# Reading a binder interface on a CopC domain: worked problems

The target is a CopC domain-containing protein from Hyphomicrobiaceae, and the sequence shown may be one domain of it. CopC proteins are generally associated with copper handling in the bacterial periplasm.

Target sequence: MFIRTLALVMFCLFIGTSHAYAHAKMSKSSPAQGASVKAGLSEIQLGFSKPVRVMLVKVKNTDGKADVRAEFKPSKVFKTKFPFTVTPLAVGAHVVNWTSIAKDGHVMEGELLFKVVE

The site combines strands and loops. Target Met55, Leu56, Ile101 and Val107 offer greasy surface, with Thr99 and Gly105 nearby. Around them sit charges: Arg53, Lys58, Lys76 and Lys103 are basic, Asp104 and Glu109 acidic. Pro74 and Phe78 add loop surface.

The binder is a 65-residue minibinder.

Starting design: NNSGADKMTRAEVRRVAEGLRDMAKRKWRQAESEEEKQDLRNMREDIIEVLRDQGADDLIPILFQ

The two are predicted to dock like this:
Amino acid sequence: MFIRTLALVMFCLFIGTSHAYAHAKMSKSSPAQGASVKAGLSEIQLGFSKPVRVMLVKVKNTDGKADVRAEFKPSKVFKTKFPFTVTPLAVGAHVVNWTSIAKDGHVMEGELLFKVVE
Amino acid sequence: NNSGADKMTRAEVRRVAEGLRDMAKRKWRQAESEEEKQDLRNMREDIIEVLRDQGADDLIPILFQ
Repeated sequence: MFIRTLALVMFCLFIGTSHAYAHAKMSKSSPAQGASVKAGLSEIQLGFSKPVRVMLVKVKNTDGKADVRAEFKPSKVFKTKFPFTVTPLAVGAHVVNWTSIAKDGHVMEGELLFKVVE
Repeated sequence: NNSGADKMTRAEVRRVAEGLRDMAKRKWRQAESEEEKQDLRNMREDIIEVLRDQGADDLIPILFQ
């Protein structure tokens, strides 16, 4: 049992590490990945380890409670930081789905997950 | 307009257009709602605008291949 469990954990770590190095990745965000933040948040920032152009951003309350409107336009320039405004977020779990492209033509997609609390 | 920091070679502009075309095709095949499809149409219009801003109108047809 321990040998199988250790091998699985090592495999997951390698997969995660490879993903982190293979493409430009979100390296900093506000809210931070997995964070809990208080109600009233109206701005999100995506940060990346390499310059990209973020093309699409979609914000959802994953508990299905409210649509979230984000004010975002595709970037015309390659940069590492992308702030944008959202309608004030309701209490609950949220996901930001982002789509970006690097100068070499690689498209990267990912998620920022966070929770809004009272 | 595009700043000098983002001046791209024509080859880079082409690779970006091709990458976005391929991603849009994949997402279109996977789309399960009209909202997802509308998001893809909106993104294509934004890509066309960027191509025009970079003087690359002749590369717009790539998005429809």

Its helix 1 sets Val16, Leu20 and Met23 against the greasy strands, while Arg26 and Lys27 form salt bridges with target Glu109. On helix 2, Met43 and Ile47 pack on Leu56 and Met55, Asp39 pairs with Lys58, and Asp46 and Val50 lie against Pro74 and Lys76. In the loop before helix 1, Met8 rests on Phe78.

Structures and outcomes here are all computed, not measured, and any of them may be mistaken. In each round, replacements are made on the parent, the best design so far.

## Round 1: helix 1, positions 16 and 26

Problem: Is it worth making p.Val16Phe together with p.Arg26Lys?

Solution: Probably not; binding is predicted to fall, and the parent stays. Val16 packs on target Ile101 and Lys103; Phe16 packs on Met55 and Ile101 instead. Arg26 has a salt bridge with Glu109, but Lys26 keeps no steady contact. The lost charge pairing may contribute, though the two replacements are not separated.

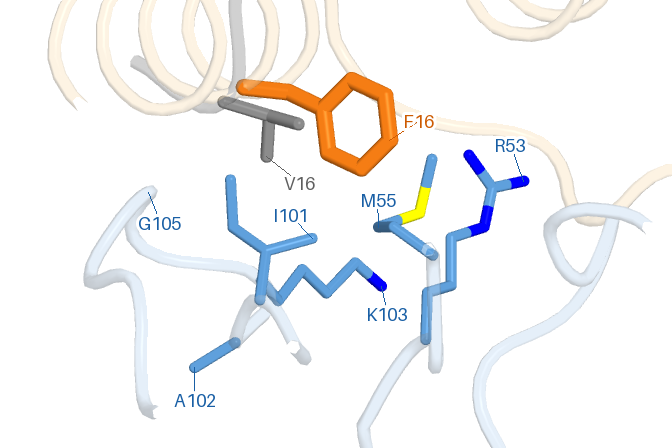
Close-up of p.Val16Phe, with the old side chain gray, the new one orange and target residues, including Met55, Ile101 and Lys103, blue. Only one of the repeated predictions is pictured each time, with dashes for its possible hydrogen bonds; the discussion ignores those that don't recur across predictions.

## Round 2: the leading loop, position 3

Problem: Would you expect p.Ser3Val to destabilise the binder–target complex?

Solution: No, predicted stability stays about the same, and the parent is kept. Neither Ser3 nor Val3 makes a steady contact with the target. A side chain that stays clear of the interface has little chance to alter it directly.

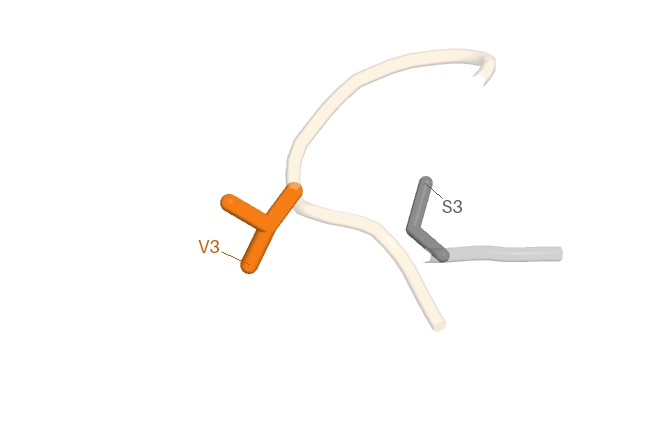
Close-up of p.Ser3Val, the old binder laid onto the new pose, with no target residue close enough to be drawn.

## Round 3: positions 2 and 19

Problem: Do p.Asn2Gln and p.Gly19Leu, made together, leave the binder's affinity intact?

Solution: No, affinity is predicted to drop sharply, so the parent remains. Asn2 has no steady target contact, while Gly19, on helix 1, lies lightly against target Ile101, Gly105 and Val107. The variant yields no trustworthy pose, so its new contacts cannot be read. Leucine is far bulkier than glycine and may not fit this close approach, but the pair is untested separately.

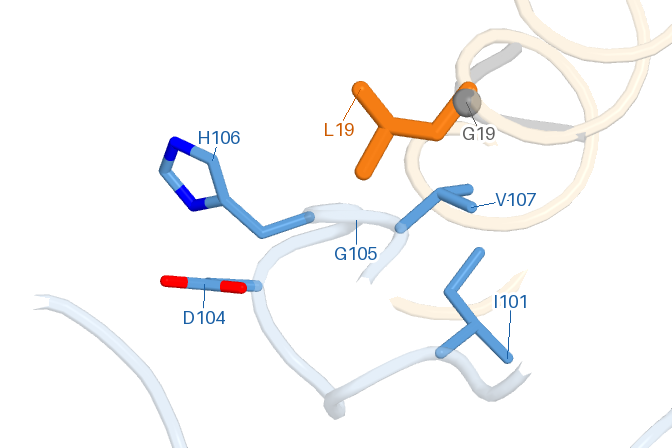
Close-up of p.Gly19Leu, the variant laid onto the earlier design's pose, near target Ile101, Gly105 and Val107.

## Round 4: helix 2, position 50

Problem: What happens to binding in the p.Val50Phe variant?

Solution: It likely goes up, and this variant becomes the parent. Val50 packs on target Lys76; Phe50 packs on Arg53 instead. The larger aromatic side chain probably offers more surface to the long arginine side chain. As a single replacement, it can be credited with the predicted gain.

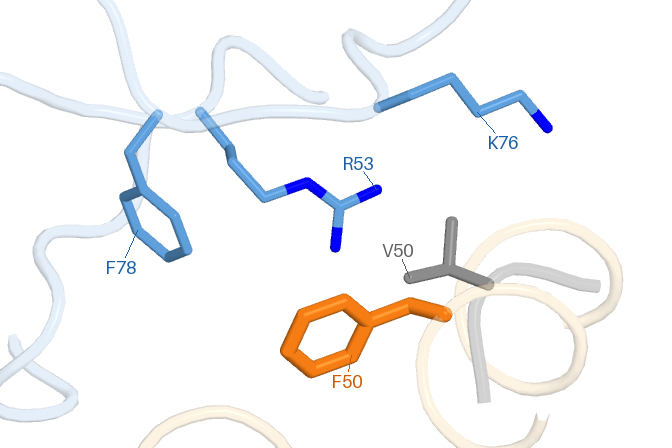
Close-up of p.Val50Phe, with target Arg53, Lys76 and Phe78 drawn.

## Round 5: helix 1, position 20

Problem: Estimate whether p.Leu20Lys improves, impairs or maintains binding.

Solution: It likely impairs binding, and severely; the parent is unchanged. Leu20 packs on target Met55 and Ile101, both hydrophobic. No reliable pose emerges for Lys20, so its contacts are unknown. The likely problem is a positive charge placed where the target offers greasy surface.

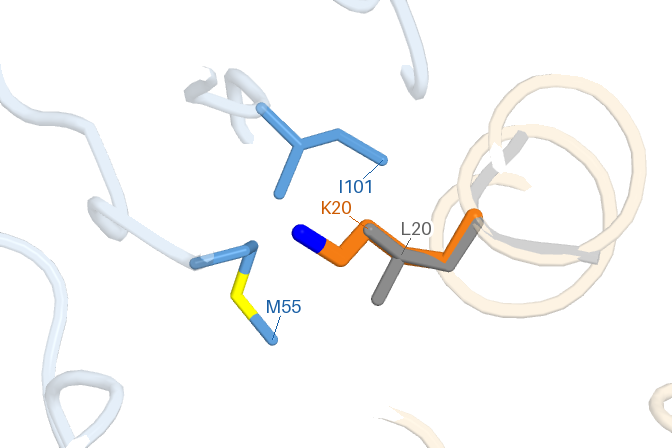
Close-up of p.Leu20Lys, the variant laid onto the earlier design's pose, beside target Met55 and Ile101.

## Round 6: helix 2, position 35

Problem: Is p.Glu35Trp deleterious to binding of the target?

Solution: Yes, it is predicted to be deleterious, and the parent holds. Glu35 forms a salt bridge with target Lys58. Trp35 gives that up and only grazes Arg69. Tryptophan is large but carries no negative charge to pair with the lysine, which plausibly explains the loss.

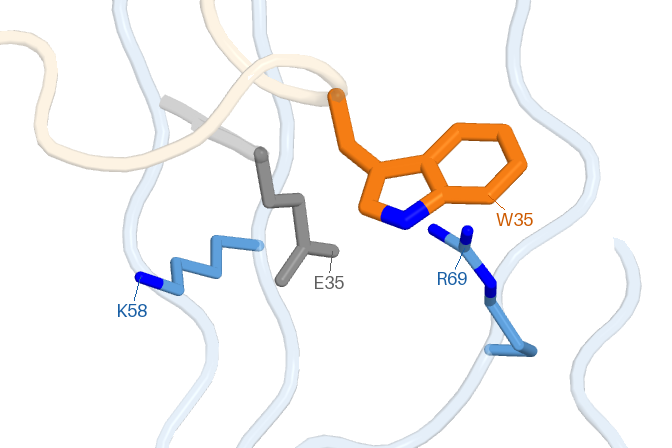
Close-up of p.Glu35Trp, with target Lys58 and Arg69 drawn.

## Round 7: helix 1, positions 15 and 27

Problem: Are p.Arg15Glu and p.Lys27Ile worth making together?

Solution: Probably not; a large fall in binding is predicted, and the parent stands. Arg15 packs on target Asp104. Lys27 packs on Leu56 and Thr99 and has a salt bridge with Glu109. The variant's pose is too uncertain to show what replaces these contacts. Both replacements remove positive charge facing acidic target residues, a likely cost, but their shares are unknown.

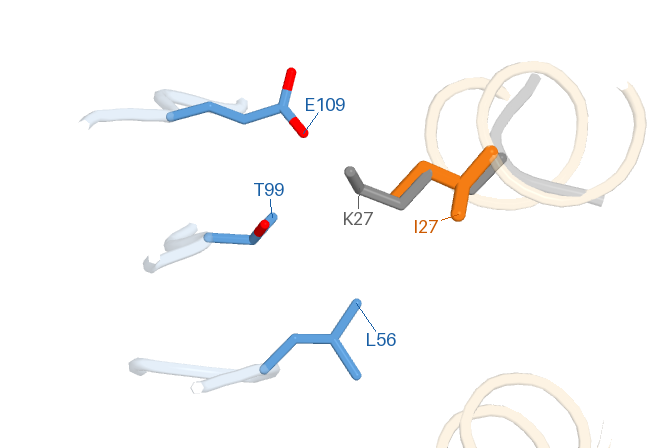
Close-up of p.Lys27Ile, the variant laid onto the earlier design's pose, near target Leu56, Thr99 and Glu109.

## Round 8: positions 20 and 46

Problem: Would you expect p.Leu20Ala with p.Asp46Ile to destabilise the complex?

Solution: No, the complex is likely stabilised, and the double variant becomes the parent. Leu20 packs on target Met55 and Ile101, whereas Ala20 only brushes Ile101 and Val107. On helix 2, Asp46 packs on Pro74; Ile46 packs on both Pro74 and Met55. Elsewhere, Met43 gains Thr99 and Ile47 gains Met55, while Met23 loses Thr99. The added greasy contact from helix 2 may outweigh the trimming at position 20, though the pair is not separated.

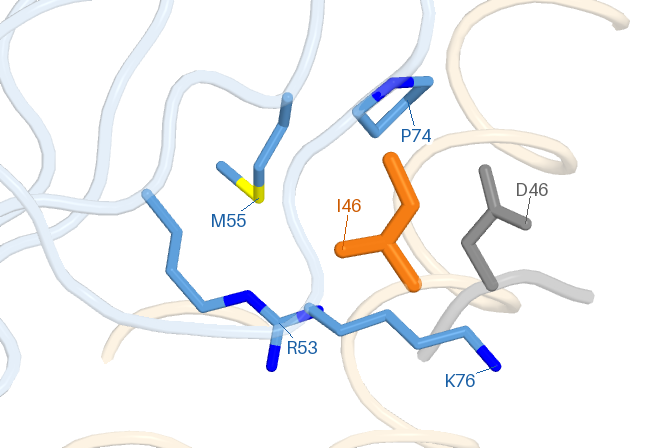
Close-up of p.Asp46Ile, with target Arg53, Met55, Pro74 and Lys76 drawn.

## Round 9: positions 2 and 50

Problem: Do p.Asn2Met and p.Phe50Trp together leave affinity intact?

Solution: No, affinity is predicted to drop, and the parent is retained. Neither Asn2 nor Met2 has a steady target contact. Phe50 packs on target Phe78; Trp50 packs on Phe78 and Arg53. The pose shifts, however: Met23 gains Met55, Thr99 and Ile101, while Glu35 and Asp39 both lose their salt bridges with Lys58. Those lost charge pairs may outweigh the new packing.

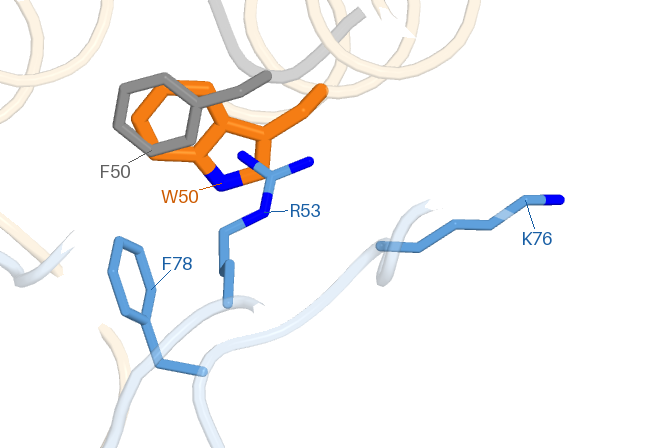
Close-up of p.Phe50Trp, with target Arg53, Lys76 and Phe78 drawn.

## Round 10: helix 2, position 35 again

Problem: What happens to binding in the p.Glu35Gln variant?

Solution: It likely goes down, and by a lot; the parent is unchanged. Glu35 pairs with target Lys58, but Gln35 has no steady contact. Glutamine is similar in size but uncharged, so it cannot form that salt bridge. The pose also shifts: the Arg15 side chain gains a hydrogen bond to the backbone of Asp104, while Met43 loses Met55 and Val16 loses Lys103.

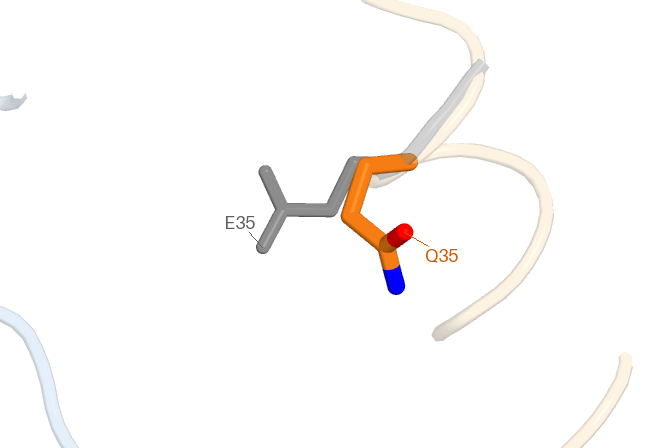
Close-up of p.Glu35Gln, the old binder laid onto the new pose, with no target residue close enough to be drawn.

## Round 11: positions 5 and 50

Problem: Estimate whether p.Ala5Gln plus p.Phe50Trp improves, impairs or maintains binding.

Solution: The pair likely impairs it, so the parent stays in place. Ala5 has no steady contact; the Gln5 side chain packs on target Phe78 and hydrogen-bonds to its backbone. Phe50 packs on Phe78, but Trp50 packs on Arg53. Met23 and Lys27 gain contacts, while Asp39, Met43 and Ile46 lose Leu56, Thr99 and Met55 respectively. The weakened helix 2 packing may matter more than the loop's gain.

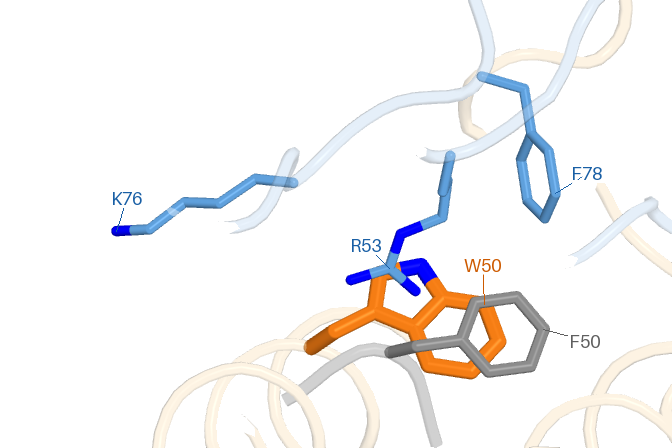
Close-up of p.Phe50Trp, with target Arg53, Lys76 and Phe78 drawn.

## Round 12: the leading loop, position 2

Problem: Is p.Asn2His deleterious to binding of the target?

Solution: No, it is predicted to be neutral, and the parent carries on. Both Asn2 and His2 lack steady target contacts, so the change in side chain has little to act on.

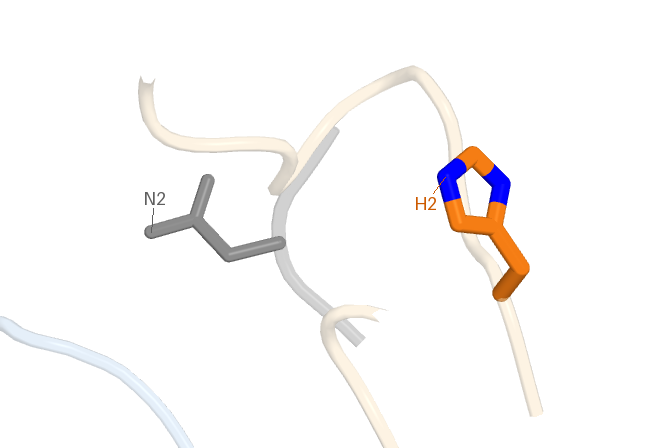
Close-up of p.Asn2His, the old binder laid onto the new pose, with no target residue close enough to be drawn.

## Round 13: helix 1, positions 12 and 16

Problem: Is it worth combining p.Glu12Lys with p.Val16Ala?

Solution: Not for binding; no real change is predicted, and the parent is kept. Glu12 touches target Lys103 only lightly, and Lys12 has no steady contact. Val16 packs on Ile101 and Lys103; Ala16 packs on Gly105. As the pose shifts, Met8 leaves Phe78 and Lys103, and Glu35 loses its salt bridge with Lys58. Meanwhile Ser3 and Asp6 gain backbone-to-backbone hydrogen bonds with Phe78 and Lys103. These exchanges may roughly balance.

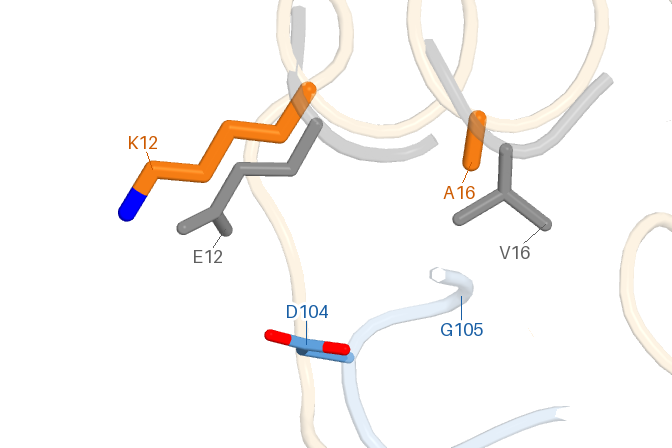
Close-up of p.Val16Ala and p.Glu12Lys, the old binder laid onto the new pose, with target Asp104 and Gly105 drawn.

## Round 14: helix 2, positions 49 and 50

Problem: Would you expect p.Glu49Trp with p.Phe50Asp to destabilise the complex?

Solution: Yes, the complex is likely destabilised, and the parent remains. Glu49 has a salt bridge with target Lys76; Trp49 packs on that lysine instead. Phe50 packs on Phe78, whereas Asp50 forms a salt bridge with Arg53. One charge pair thus replaces another, but the aromatic contact with Phe78 disappears, a plausible cost. Met43 and Ile46 also lose contacts with Thr99 and Met55.

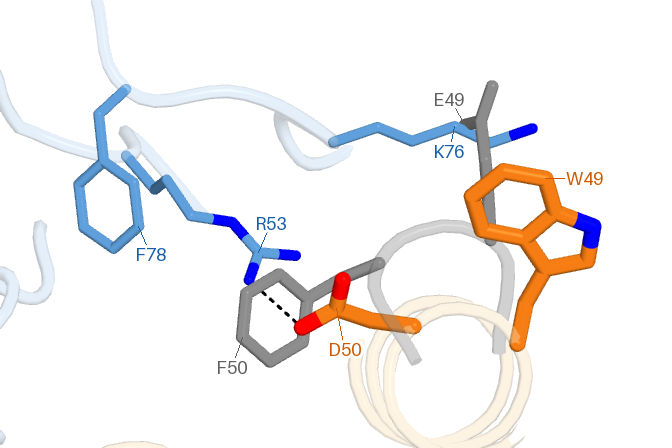
Close-up of p.Phe50Asp and p.Glu49Trp, with target Arg53, Lys76 and Phe78 drawn.

## Round 15: positions 5 and 39

Problem: Do p.Ala5Ser and p.Asp39Lys together leave affinity intact?

Solution: No, affinity is predicted to drop, leaving the parent as it is. Ala5 has no steady contact, and Ser5 just touches target Lys103. Asp39 packs on Leu56 and forms a salt bridge with Lys58; Lys39 instead sits close to Lys58 with the same charge. That repulsion is a likely contributor. The pose shifts too, and Glu35 loses its own bridge to Lys58.

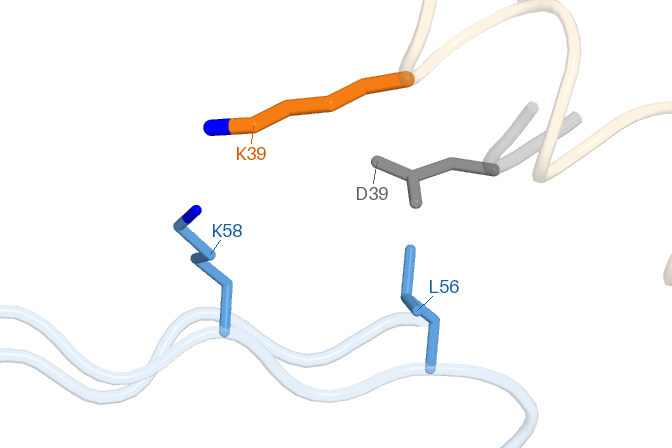
Close-up of p.Asp39Lys, with target Leu56 and Lys58 drawn.

## Round 16: helix 1, positions 20 and 23

Problem: What happens to binding when p.Ala20Phe and p.Met23Tyr are combined?

Solution: It likely goes up, and the double variant is the new parent. Ala20 only skims target Ile101 and Val107, whereas Phe20 packs on Met55. Met23 packs on Val107; Tyr23 packs on Thr99, Val107 and Glu109, and hydrogen-bonds to Glu109. Larger aromatic side chains probably cover more of the strand surface, but the gain belongs to the pair.

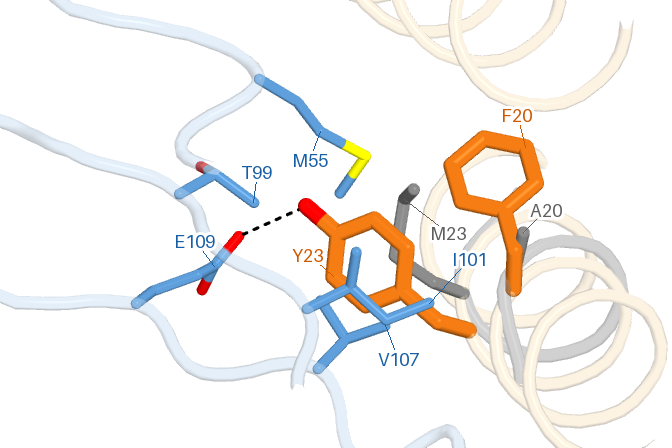
Close-up of p.Met23Tyr and p.Ala20Phe, with target Met55, Thr99, Ile101, Val107 and Glu109 drawn.

## Round 17: positions 16 and 50

Problem: Estimate whether p.Val16Ile with p.Phe50Ile improves, impairs or maintains binding.

Solution: The pair likely maintains it, and the parent is retained. Val16 packs on target Ile101 and Lys103; Ile16 keeps both and adds Phe78. Phe50 packs on Arg53 and Phe78, while Ile50 keeps only Arg53. Contact with Phe78 is therefore gained at one position and lost at the other, which may explain the even result.

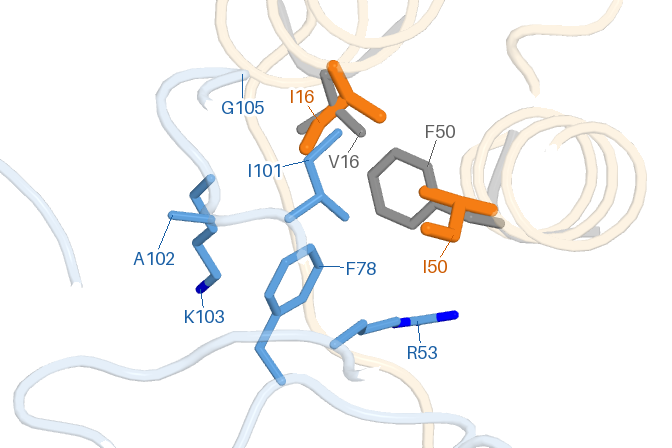
Close-up of p.Val16Ile and p.Phe50Ile, with target Arg53, Phe78, Ile101 and Lys103 among the residues drawn.

## Round 18: positions 2 and 15

Problem: Is p.Asn2Lys with p.Arg15Ile deleterious to binding of the target?

Solution: No, the pair is predicted to be neutral, and the parent stays. Neither Asn2 nor Lys2 makes a steady contact. Arg15 lightly touches target Asp104 and Gly105, while Ile15 packs on Asp104. Arg15 makes little use of its charge here, so losing it may cost little.

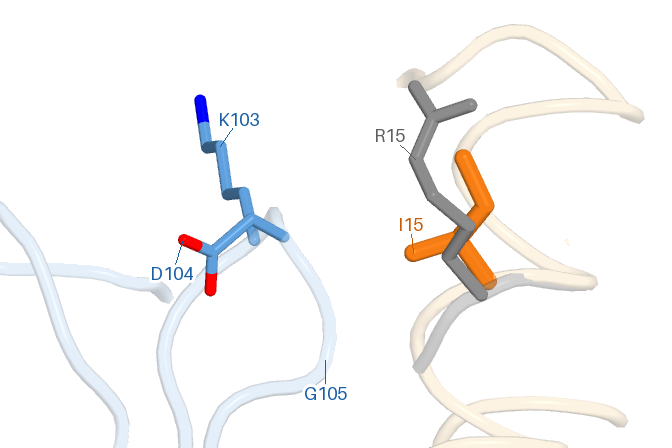
Close-up of p.Arg15Ile, with target Lys103, Asp104 and Gly105 drawn.

## The final design

The overall best is the parent from round 16. It differs from the start by Phe20, Tyr23, Ile46 and Phe50, and is predicted to bind far better, with a confidently modelled interface.

Final design: NNSGADKMTRAEVRRVAEGFRDYAKRKWRQAESEEEKQDLRNMREIIIEFLRDQGADDLIPILFQ

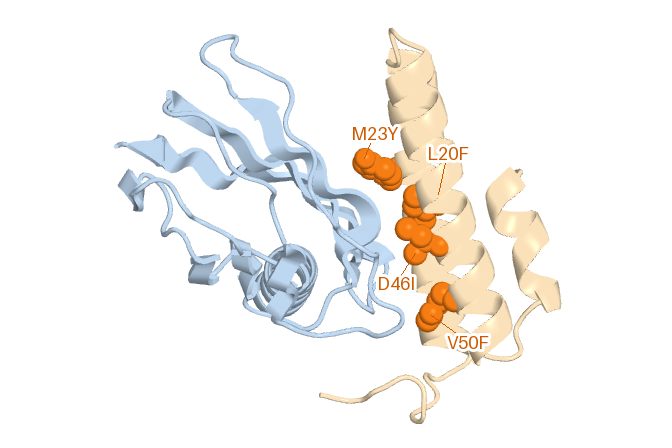
The whole final complex, target pale blue and binder pale orange, with the side chains that differ from the start as orange spheres.

## What this target wants from a binder

The predictions favor greasy side chains over the target's central strands. Position 20 tolerates alanine or phenylalanine in the combinations tried, but lysine there is predicted to be very harmful. Tyrosine at 23 and isoleucine at 46 belong to improved pairs, so their individual worth is unproven. Met43 and Ile47 add greasy contacts in the final model. At position 16, valine is a sound choice; alanine and isoleucine appear neutral in pairs.

At position 50, phenylalanine is predicted to beat valine. Tryptophan and aspartate fare worse there, though always alongside another replacement, and isoleucine holds level in its pair.

Around this core, the predictions favor matched charge. Glu35 is best kept: both single replacements are predicted to hurt, although round 13 loses its salt bridge without an overall penalty. Asp39 also suits target Lys58, Glu49 suits Lys76, and Lys27 suits Glu109, with the evidence for these three coming from paired replacements or modelled contacts.

Avoid placing positive charge against the greasy strands or beside Lys58, and be wary of bulk at Gly19, where the warning comes from one pair. Positions 2 and 3 offer little leverage: their side chains make no steady contacts in any readable pose.